Target, a carrier domain-containing protein from Actinomycetes (possibly one domain of it): MVSGPTELEHVLTRLEILLNDVWDQRPAGAATSATAPLVSLGVDSLTLALLLDKVGREFHIDWTADTPPGAASSLRSIADLVLRRDGGGATAAEA

Starting binder, an 88-residue minibinder: SPEAEAEIEVLARKLVKIVARIPKELGEEIAKGPGEGARKFAAIVEALLRGAPEEEVLERAREYLRFIYRTDPEYYRRQRRKLLAVPN

Structure prediction before any mutation:
């Protein structure tokens, strides 16, 4: 079962680390809003694609297979997807 | 240069692999950005969404990479490093 805010905080921390690995143009000292769309924060297209590739590899997510419609590309929405797939176990119960 | 073109061929394959794994909804959001770089990136996404032949998708990726090579060589070098680090 997915635990509460502590597990979310850990996933968000990992996502911020992965974003920092790929985001060369991050404004110095700026805090990153977890709920704002990453594009609106200035993350360019290639950087976002690289982030999603890294996240998929770390958390074993196939982004093309079961992505909810309408998901905004924010750290929080990505974290929610990570937690849902990890907490939901294998997709066999859902298929 | 011939060296740059050979490098762009390798990078284009890596780039297409990454973009092909993006969810369609996020790819469409990315494609809406302003500027010529964003429009050229969007052309890769649009070709993938149409189910275009692999060579057409690769050509859109090459056009994007040539654009950033010409207009922002430092940005190109940083992205090259990251793209080359992507596992096969």
């Amino acid at each position: 079962m997915v635990s509460g805010p502590t597990e979310l905080e850990h996933v968000l921390t990992r996502l911020e680390i992965l974003l920092n690995d790929v985001w060369d143009q991050r404004p110095a000292g700026a805090a990153t809003s977890a709920t704002a769309p990453l594009v609106s924060l200035g993350v360019d297209s290639l950087t976002l694609a690289l982030l999603l590739d890294k996240v998929g590899r770390e958390f074993h997510i196939d982004w093309t297979a079961d992505t909810p419609p309408g998901a905004a590309s924010s750290l929080r929405s990505i974290a929610d997807l990570v937690l849902r797939r990890d907490g939901g176990g294998a997709t066999a119960a859902e298929a | 240069s011939p060296e740059a073109e050979a490098e762009i061929e390798v990078l284009a394959r890596k780039l297409v692999k990454i973009v092909a794994r993006i969810p369609k909804e996020l790819g469409e959001e990315i494609a809406k950005g302003p500027g010529e770089g964003a429009r050229k990136f969007a052309a890769i996404v649009e070709a993938l969404l149409r189910g275009a032949p692999e060579e057409e998708v690769l050509e859109r990726a090459r056009e994007y990479l040539r654009f950033i090579y010409r207009t922002d060589p430092e940005y190109y070098r940083r992205q090259r490093r990251k793209l080359l680090a992507v596992p096969n």

The site centers on a target helix carrying S45, L46, L48, A49, L50, L52 and D53. Around it lie the target's acidic D24 and D44 and a loop region containing W63 and G70. Binder I18, I22, L26, I30 and F41 cover the helix, R78 and K82 pair with target D24, and E25 reaches the loop.

All structures here are computed, and every statement about binding comes from a predicted interface score rather than an experiment. Each mutant is compared with the parent, the best design up to that point.

## Mutant 1: positions 25 and 41

With E to H at position 25 and F to Y at position 41, predicted binding is weaker. Binder H25 hydrogen-bonds to the backbone of target T67 instead of G70 and A71. The more polar Y41 keeps target S45 but loses L46. Either mutation could be responsible.

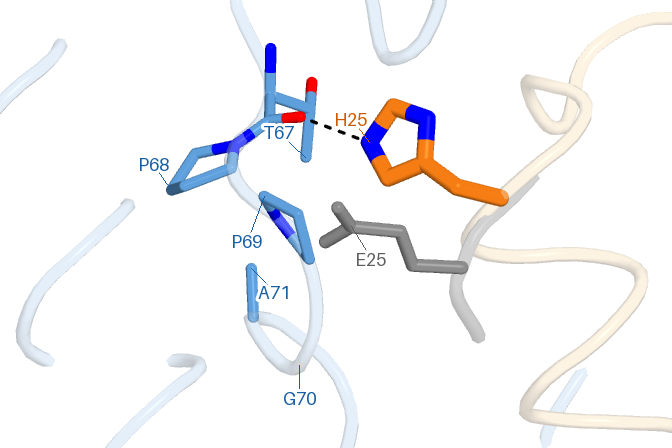
E to H at position 25 beside target T67 through A71, with the old side chain gray, the new one orange and target residues blue. Dashes in these pictures mark polar contacts in a single prediction; the text follows the consensus of the predictions, so the two can differ.

## Mutant 2: position 25

E to D at position 25 is predicted to improve binding. The shorter acid, in the binder's second helix, keeps the hydrogen bond to the target's G70 backbone while letting go of P69 and A71. Aspartate may hold that bond with less flexibility to lose. This mutant becomes the parent.

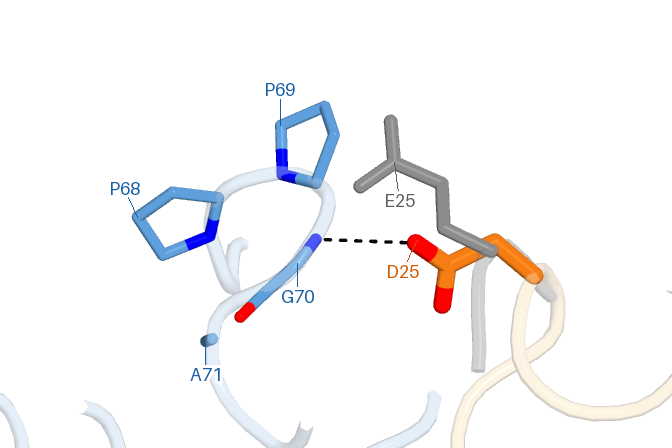
E to D at position 25, with target P68 through A71.

## Mutant 3: positions 4 and 81

Predicted affinity rises with A to L at position 4 and R to G at position 81. Neither helical position touches the target consistently, before or after, so contacts do not explain the gain. Both mutations are carried forward.

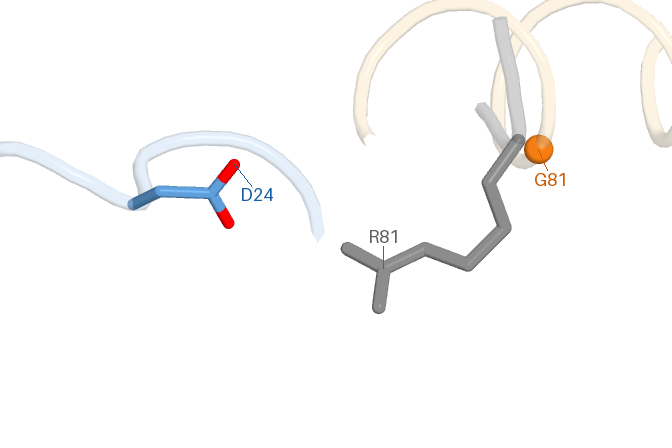
R to G at position 81, with target D24.

## Mutant 4: position 82

K to M at position 82 has a negative predicted effect. In the binder's fifth helix, lysine lays its carbon chain against target V22 and L50, while its amine bonds to the V22 backbone and forms a salt bridge with D24. Methionine preserves the nonpolar contacts and adds target D21, but the lost polar bonds probably matter more.

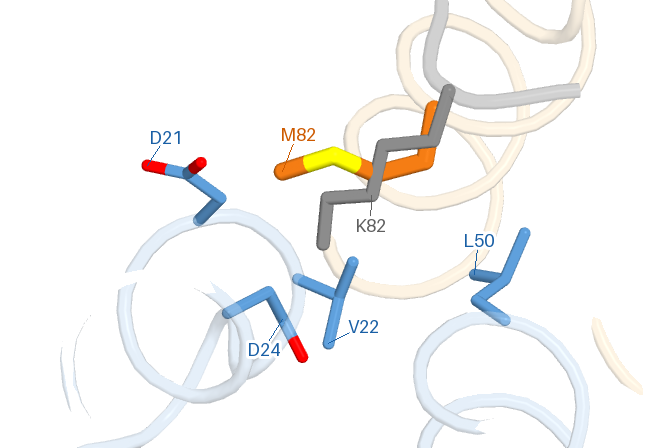
K to M at position 82, with target D21, V22, D24 and L50.

## Mutant 5: position 26

L to V at position 26 leaves predicted binding about the same. Valine still meets target L48 and adds L52, so this hydrophobic patch seems to tolerate a smaller residue. The parent keeps leucine.

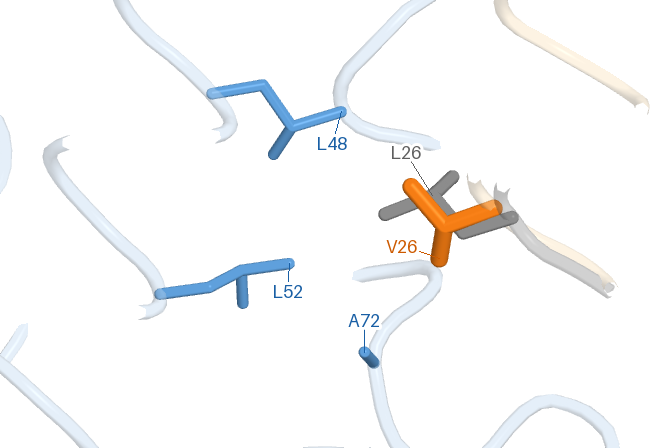
L to V at position 26, with target L48, L52 and A72.

## Mutant 6: position 41

F to D at position 41 is predicted to impair binding. Aspartate, in the binder's third helix, hydrogen-bonds to target S45 but gives up L46 and brings a negative charge close to target D44. Repulsion and lost hydrophobic cover plausibly outweigh the new bonds.

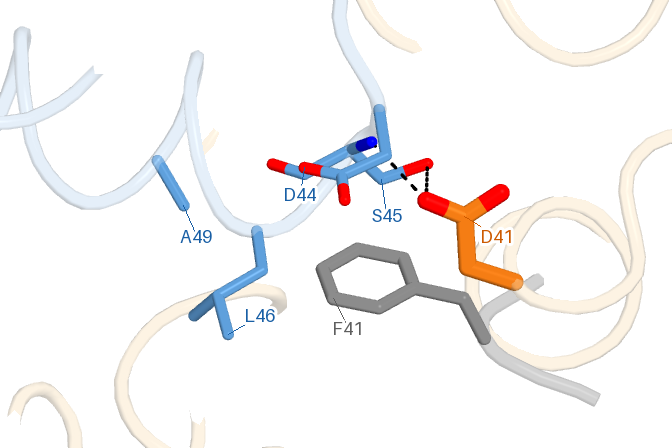
F to D at position 41, with target D44, S45, L46 and A49.

## Mutant 7: position 30

After I to Y at position 30, predicted affinity is essentially level. The ring retains target S45 and reaches L48, suggesting room for bulk but little reward. Isoleucine stays.

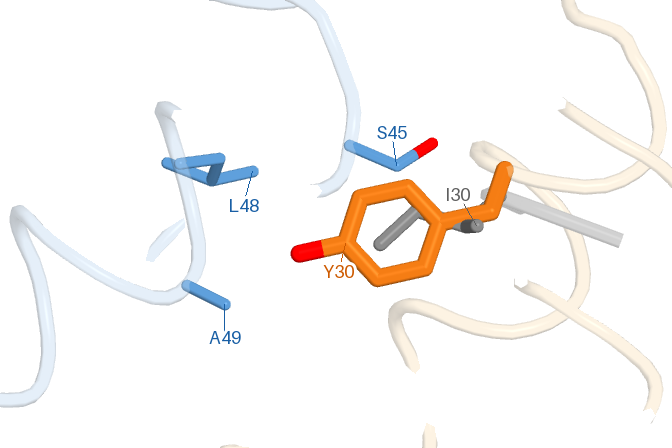
I to Y at position 30, with target S45, L48 and A49.

## Mutant 8: positions 26 and 79

The mutant with L to I at position 26 and Q to I at position 79 is inferior by the score. Binder I26 adds target L52 and A72 to its L48 contact. I79 still meets target L46 but has no polar tip, and binder Y64 loses L46. The cost cannot be assigned to either mutation alone.

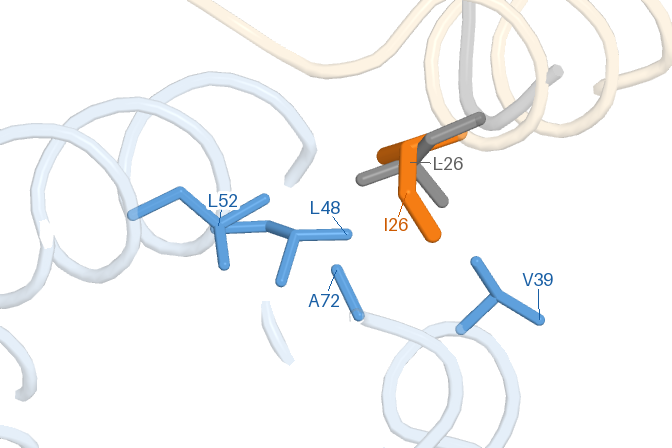
L to I at position 26, with target V39, L48, L52 and A72.

## Mutant 9: position 83

L to F at position 83 makes predicted binding much weaker. Leucine, in the binder's fifth helix, only grazes target L46 and L50, whereas phenylalanine lies against both. The ring may crowd the interface: more contact need not mean a better fit.

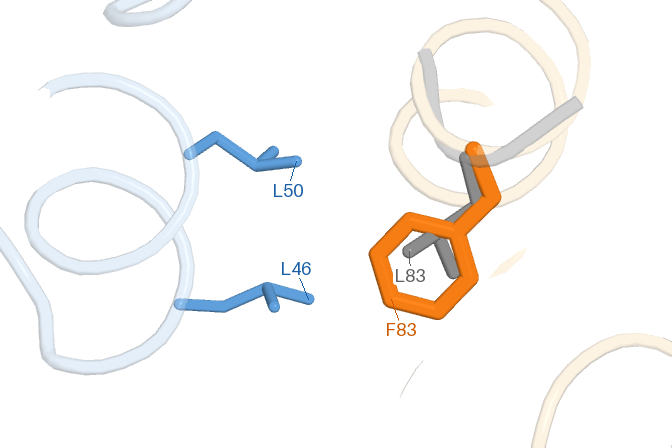
L to F at position 83, with target L46 and L50.

## Mutant 10: position 82

With K to Y at position 82, predicted affinity falls sharply. Like methionine, tyrosine touches target V22 and L50 but makes neither the V22 backbone bond nor the D24 salt bridge. Its rigid bulk may add to the penalty.

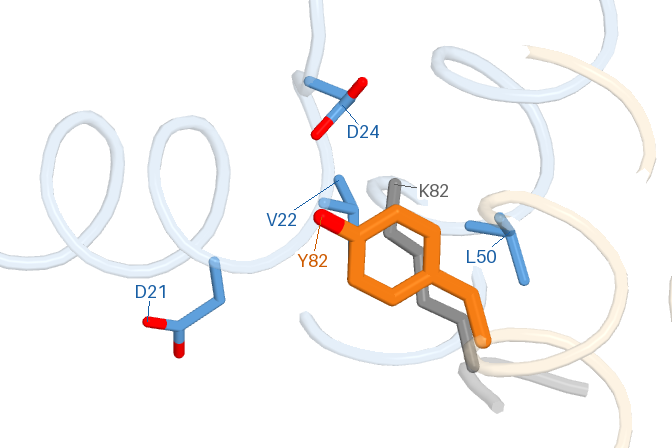
K to Y at position 82, with target D21, V22, D24 and L50.

## Mutant 11: positions 21 and 83

R to V at position 21, together with L to F at position 83, has a strongly negative predicted effect. In a binder loop, valine replaces arginine's glancing contacts with firmer ones to target L52, D53 and W63. F83 again meets target L46 and L50. Since it was very costly alone, little can be concluded about valine.

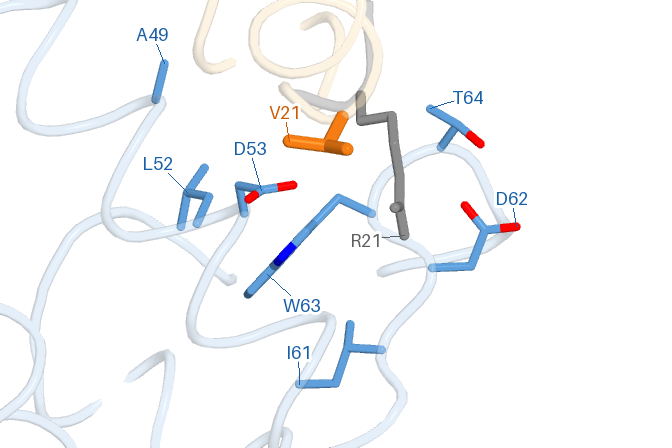
R to V at position 21, with target A49, L52, D53 and I61 through T64.

## Mutant 12: position 22

I to V at position 22 hardly moves predicted binding. This binder loop residue keeps target L52 and trades A49 for W63, apparently an even exchange of nonpolar contacts. The parent is unchanged.

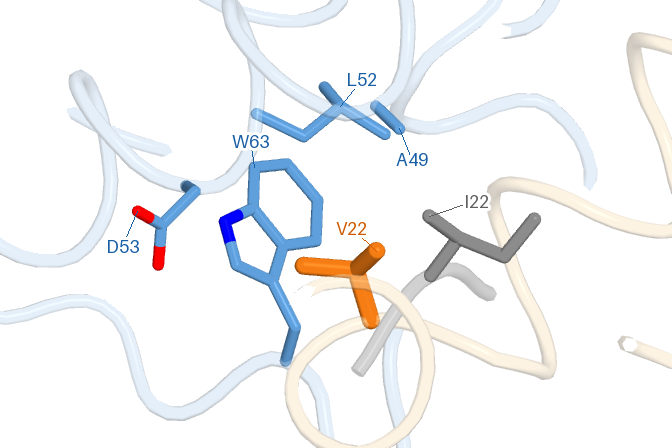
I to V at position 22, with target A49, L52, D53 and W63.

## Mutant 13: positions 41 and 79

F to W at position 41 with Q to L at position 79 is predicted to impair binding severely. Binder W41 keeps target S45 and L46 and adds A49, while L79 stays against L46. The contacts show no obvious defect; an oversized ring or the loss of glutamine's amide could be involved.

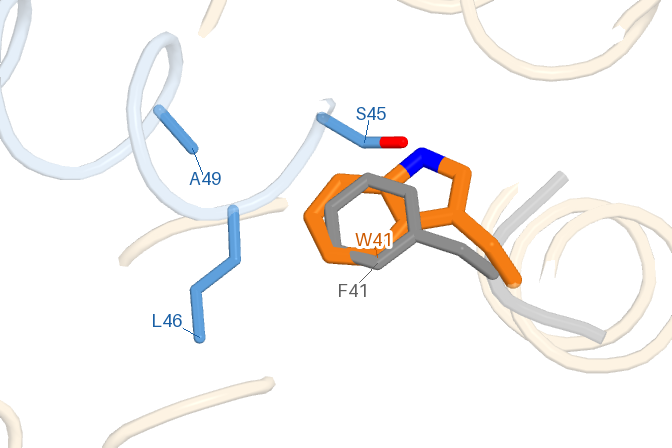
F to W at position 41, with target S45, L46 and A49.

## Mutant 14: positions 25 and 86

Predicted binding is weaker with D to E at position 25 and V to A at position 86. The restored glutamate only brushes target T67 and P69, without the G70 bond, which fits the earlier preference for aspartate. Binder A86 also loses valine's faint contact with target L50 and D53, so both mutations may contribute.

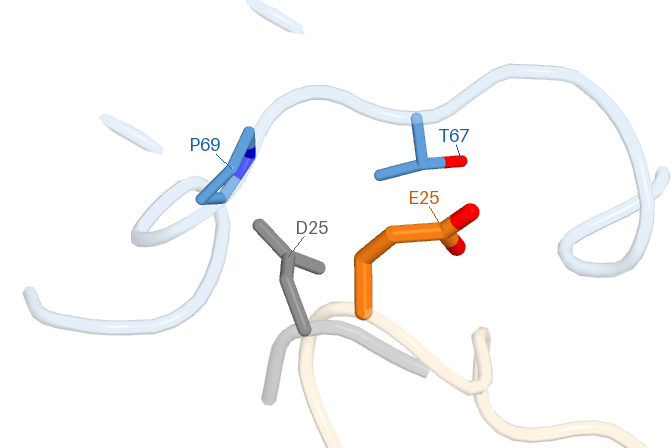
D to E at position 25, with target T67 and P69 and the old binder laid onto the new pose.

## Mutant 15: positions 25 and 82

Combining D to E at position 25 with K to R at position 82 lowers predicted affinity. Binder E25 again misses target G70. R82 preserves the salt bridge with target D24, but its backbone partner shifts from V22 to D21. Every replacement for K82 has lost that V22 bond, although arginine's own effect is not isolated.

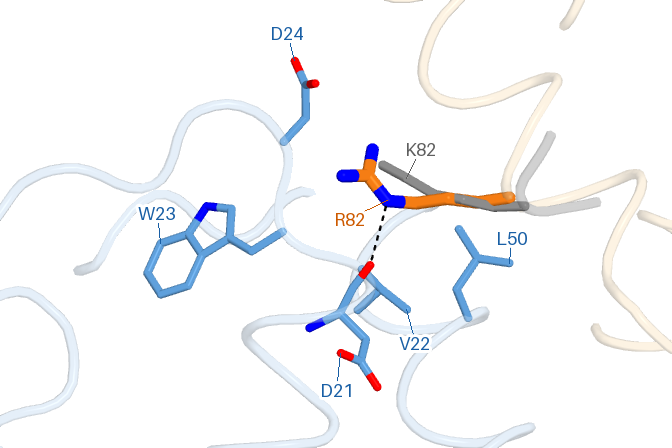
K to R at position 82, with target D21 through D24 and L50.

## Mutant 16: positions 21 and 33

The mutant with R to P at position 21 and G to M at position 33 is superior by the score. Both lie in binder loops. P21 only skims target W63 and T64 but may stiffen its loop, while M33 reaches target V39, which glycine left untouched. Binder Q79 also regains a hydrogen bond to target D24, though I22 loses target L52 and L26 loses L48. The credit cannot be divided, and both mutations enter the parent.

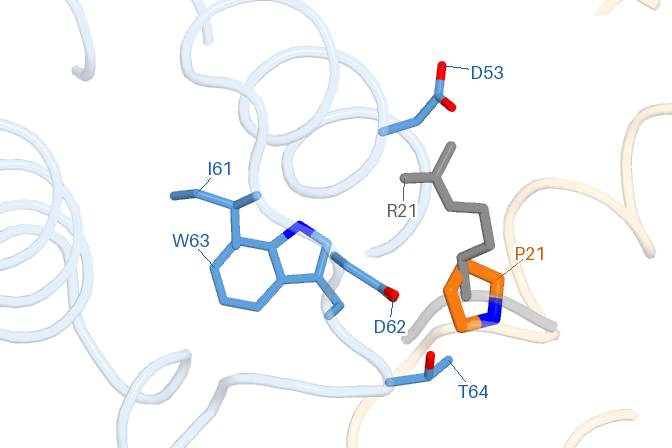
R to P at position 21, with target D53 and I61 through T64.

## Mutant 17: positions 25 and 64

For D to P at position 25 plus Y to H at position 64, the predicted effect is negative. Proline rests on target W63 but cannot make the G70 hydrogen bond. In the binder's fourth helix, H64 gives up tyrosine's contact with target L46 and merely grazes S45. Either loss could account for the result.

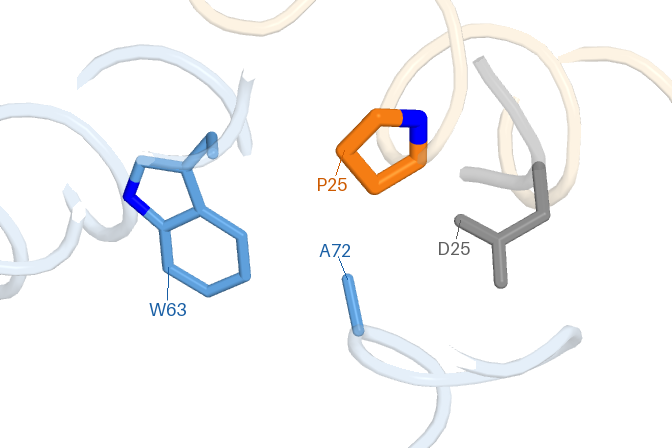
D to P at position 25, with target W63 and A72 and the old binder laid onto the new pose.

## Mutant 18: position 41

F to L at position 41 makes predicted binding far weaker. Leucine touches target S45 but no longer L46, and binder D25 loses its bond to target G70. Hydrophobicity alone seems insufficient here; phenylalanine's size and flat shape probably matter.

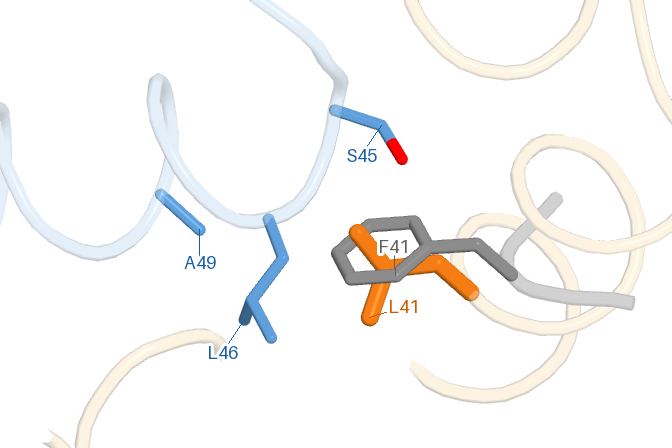
F to L at position 41, with target S45, L46 and A49.

## Mutant 19: position 15

With L to F at position 15, predicted affinity falls. In the binder's first helix, the ring turns a marginal contact with target L46 into a full one, but binder Y64 loses L46. As at position 83, extra bulk may disturb the existing fit.

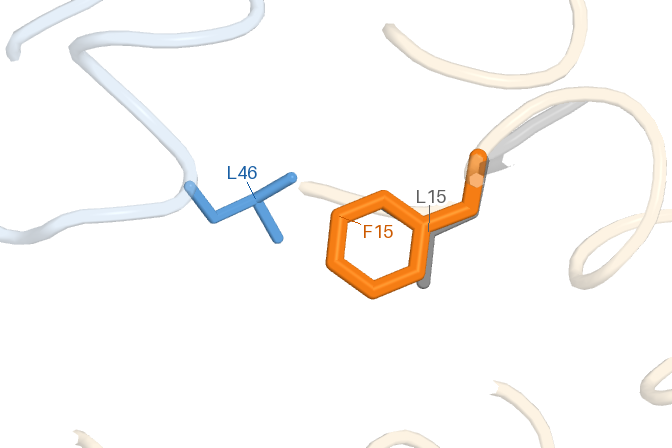
L to F at position 15, with target L46.

## What this target wants

The best design is mutant 16: SPELEAEIEVLARKLVKIVAPIPKDLGEEIAKMPGEGARKFAAIVEALLRGAPEEEVLERAREYLRFIYRTDPEYYRRQRGKLLAVPN

It carries L4, P21, D25, M33 and G81. Its predicted binding is much stronger than the starting binder's, and its interface is modelled with confidence.

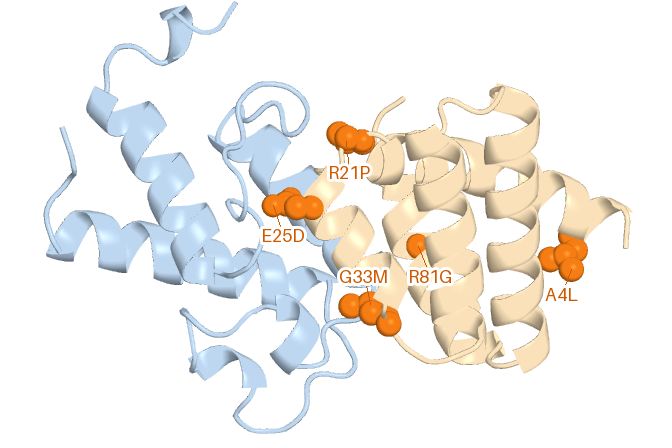
The final complex, with the target pale blue, the binder pale orange and side chains that differ from the start as orange spheres.

The predictions favor a closely fitted hydrophobic center. Binder F41 covers target S45 and L46, Y64 and Q79 also meet L46, and I18 covers A49, L50 and D53. Positions 22 and 26 tolerate valine, and position 30 tolerates tyrosine, without predicted gain.

Around that center, they favor precisely placed polar groups: a short acid at binder position 25 for the target's G70 backbone, and lysine at 82 for the target's V22 backbone and D24. Binder R78 and Q79 also engage target D24, and Y75 bonds to D44. P21 with M33, and L4 with G81, are supported only as pairs.

The predictions argue against replacing binder F41, whether with a smaller residue or an acid near target D44, and against uncharged residues at 82. They also disfavor phenylalanine at 15 or 83, where added contact with target L46 comes with weaker predicted binding.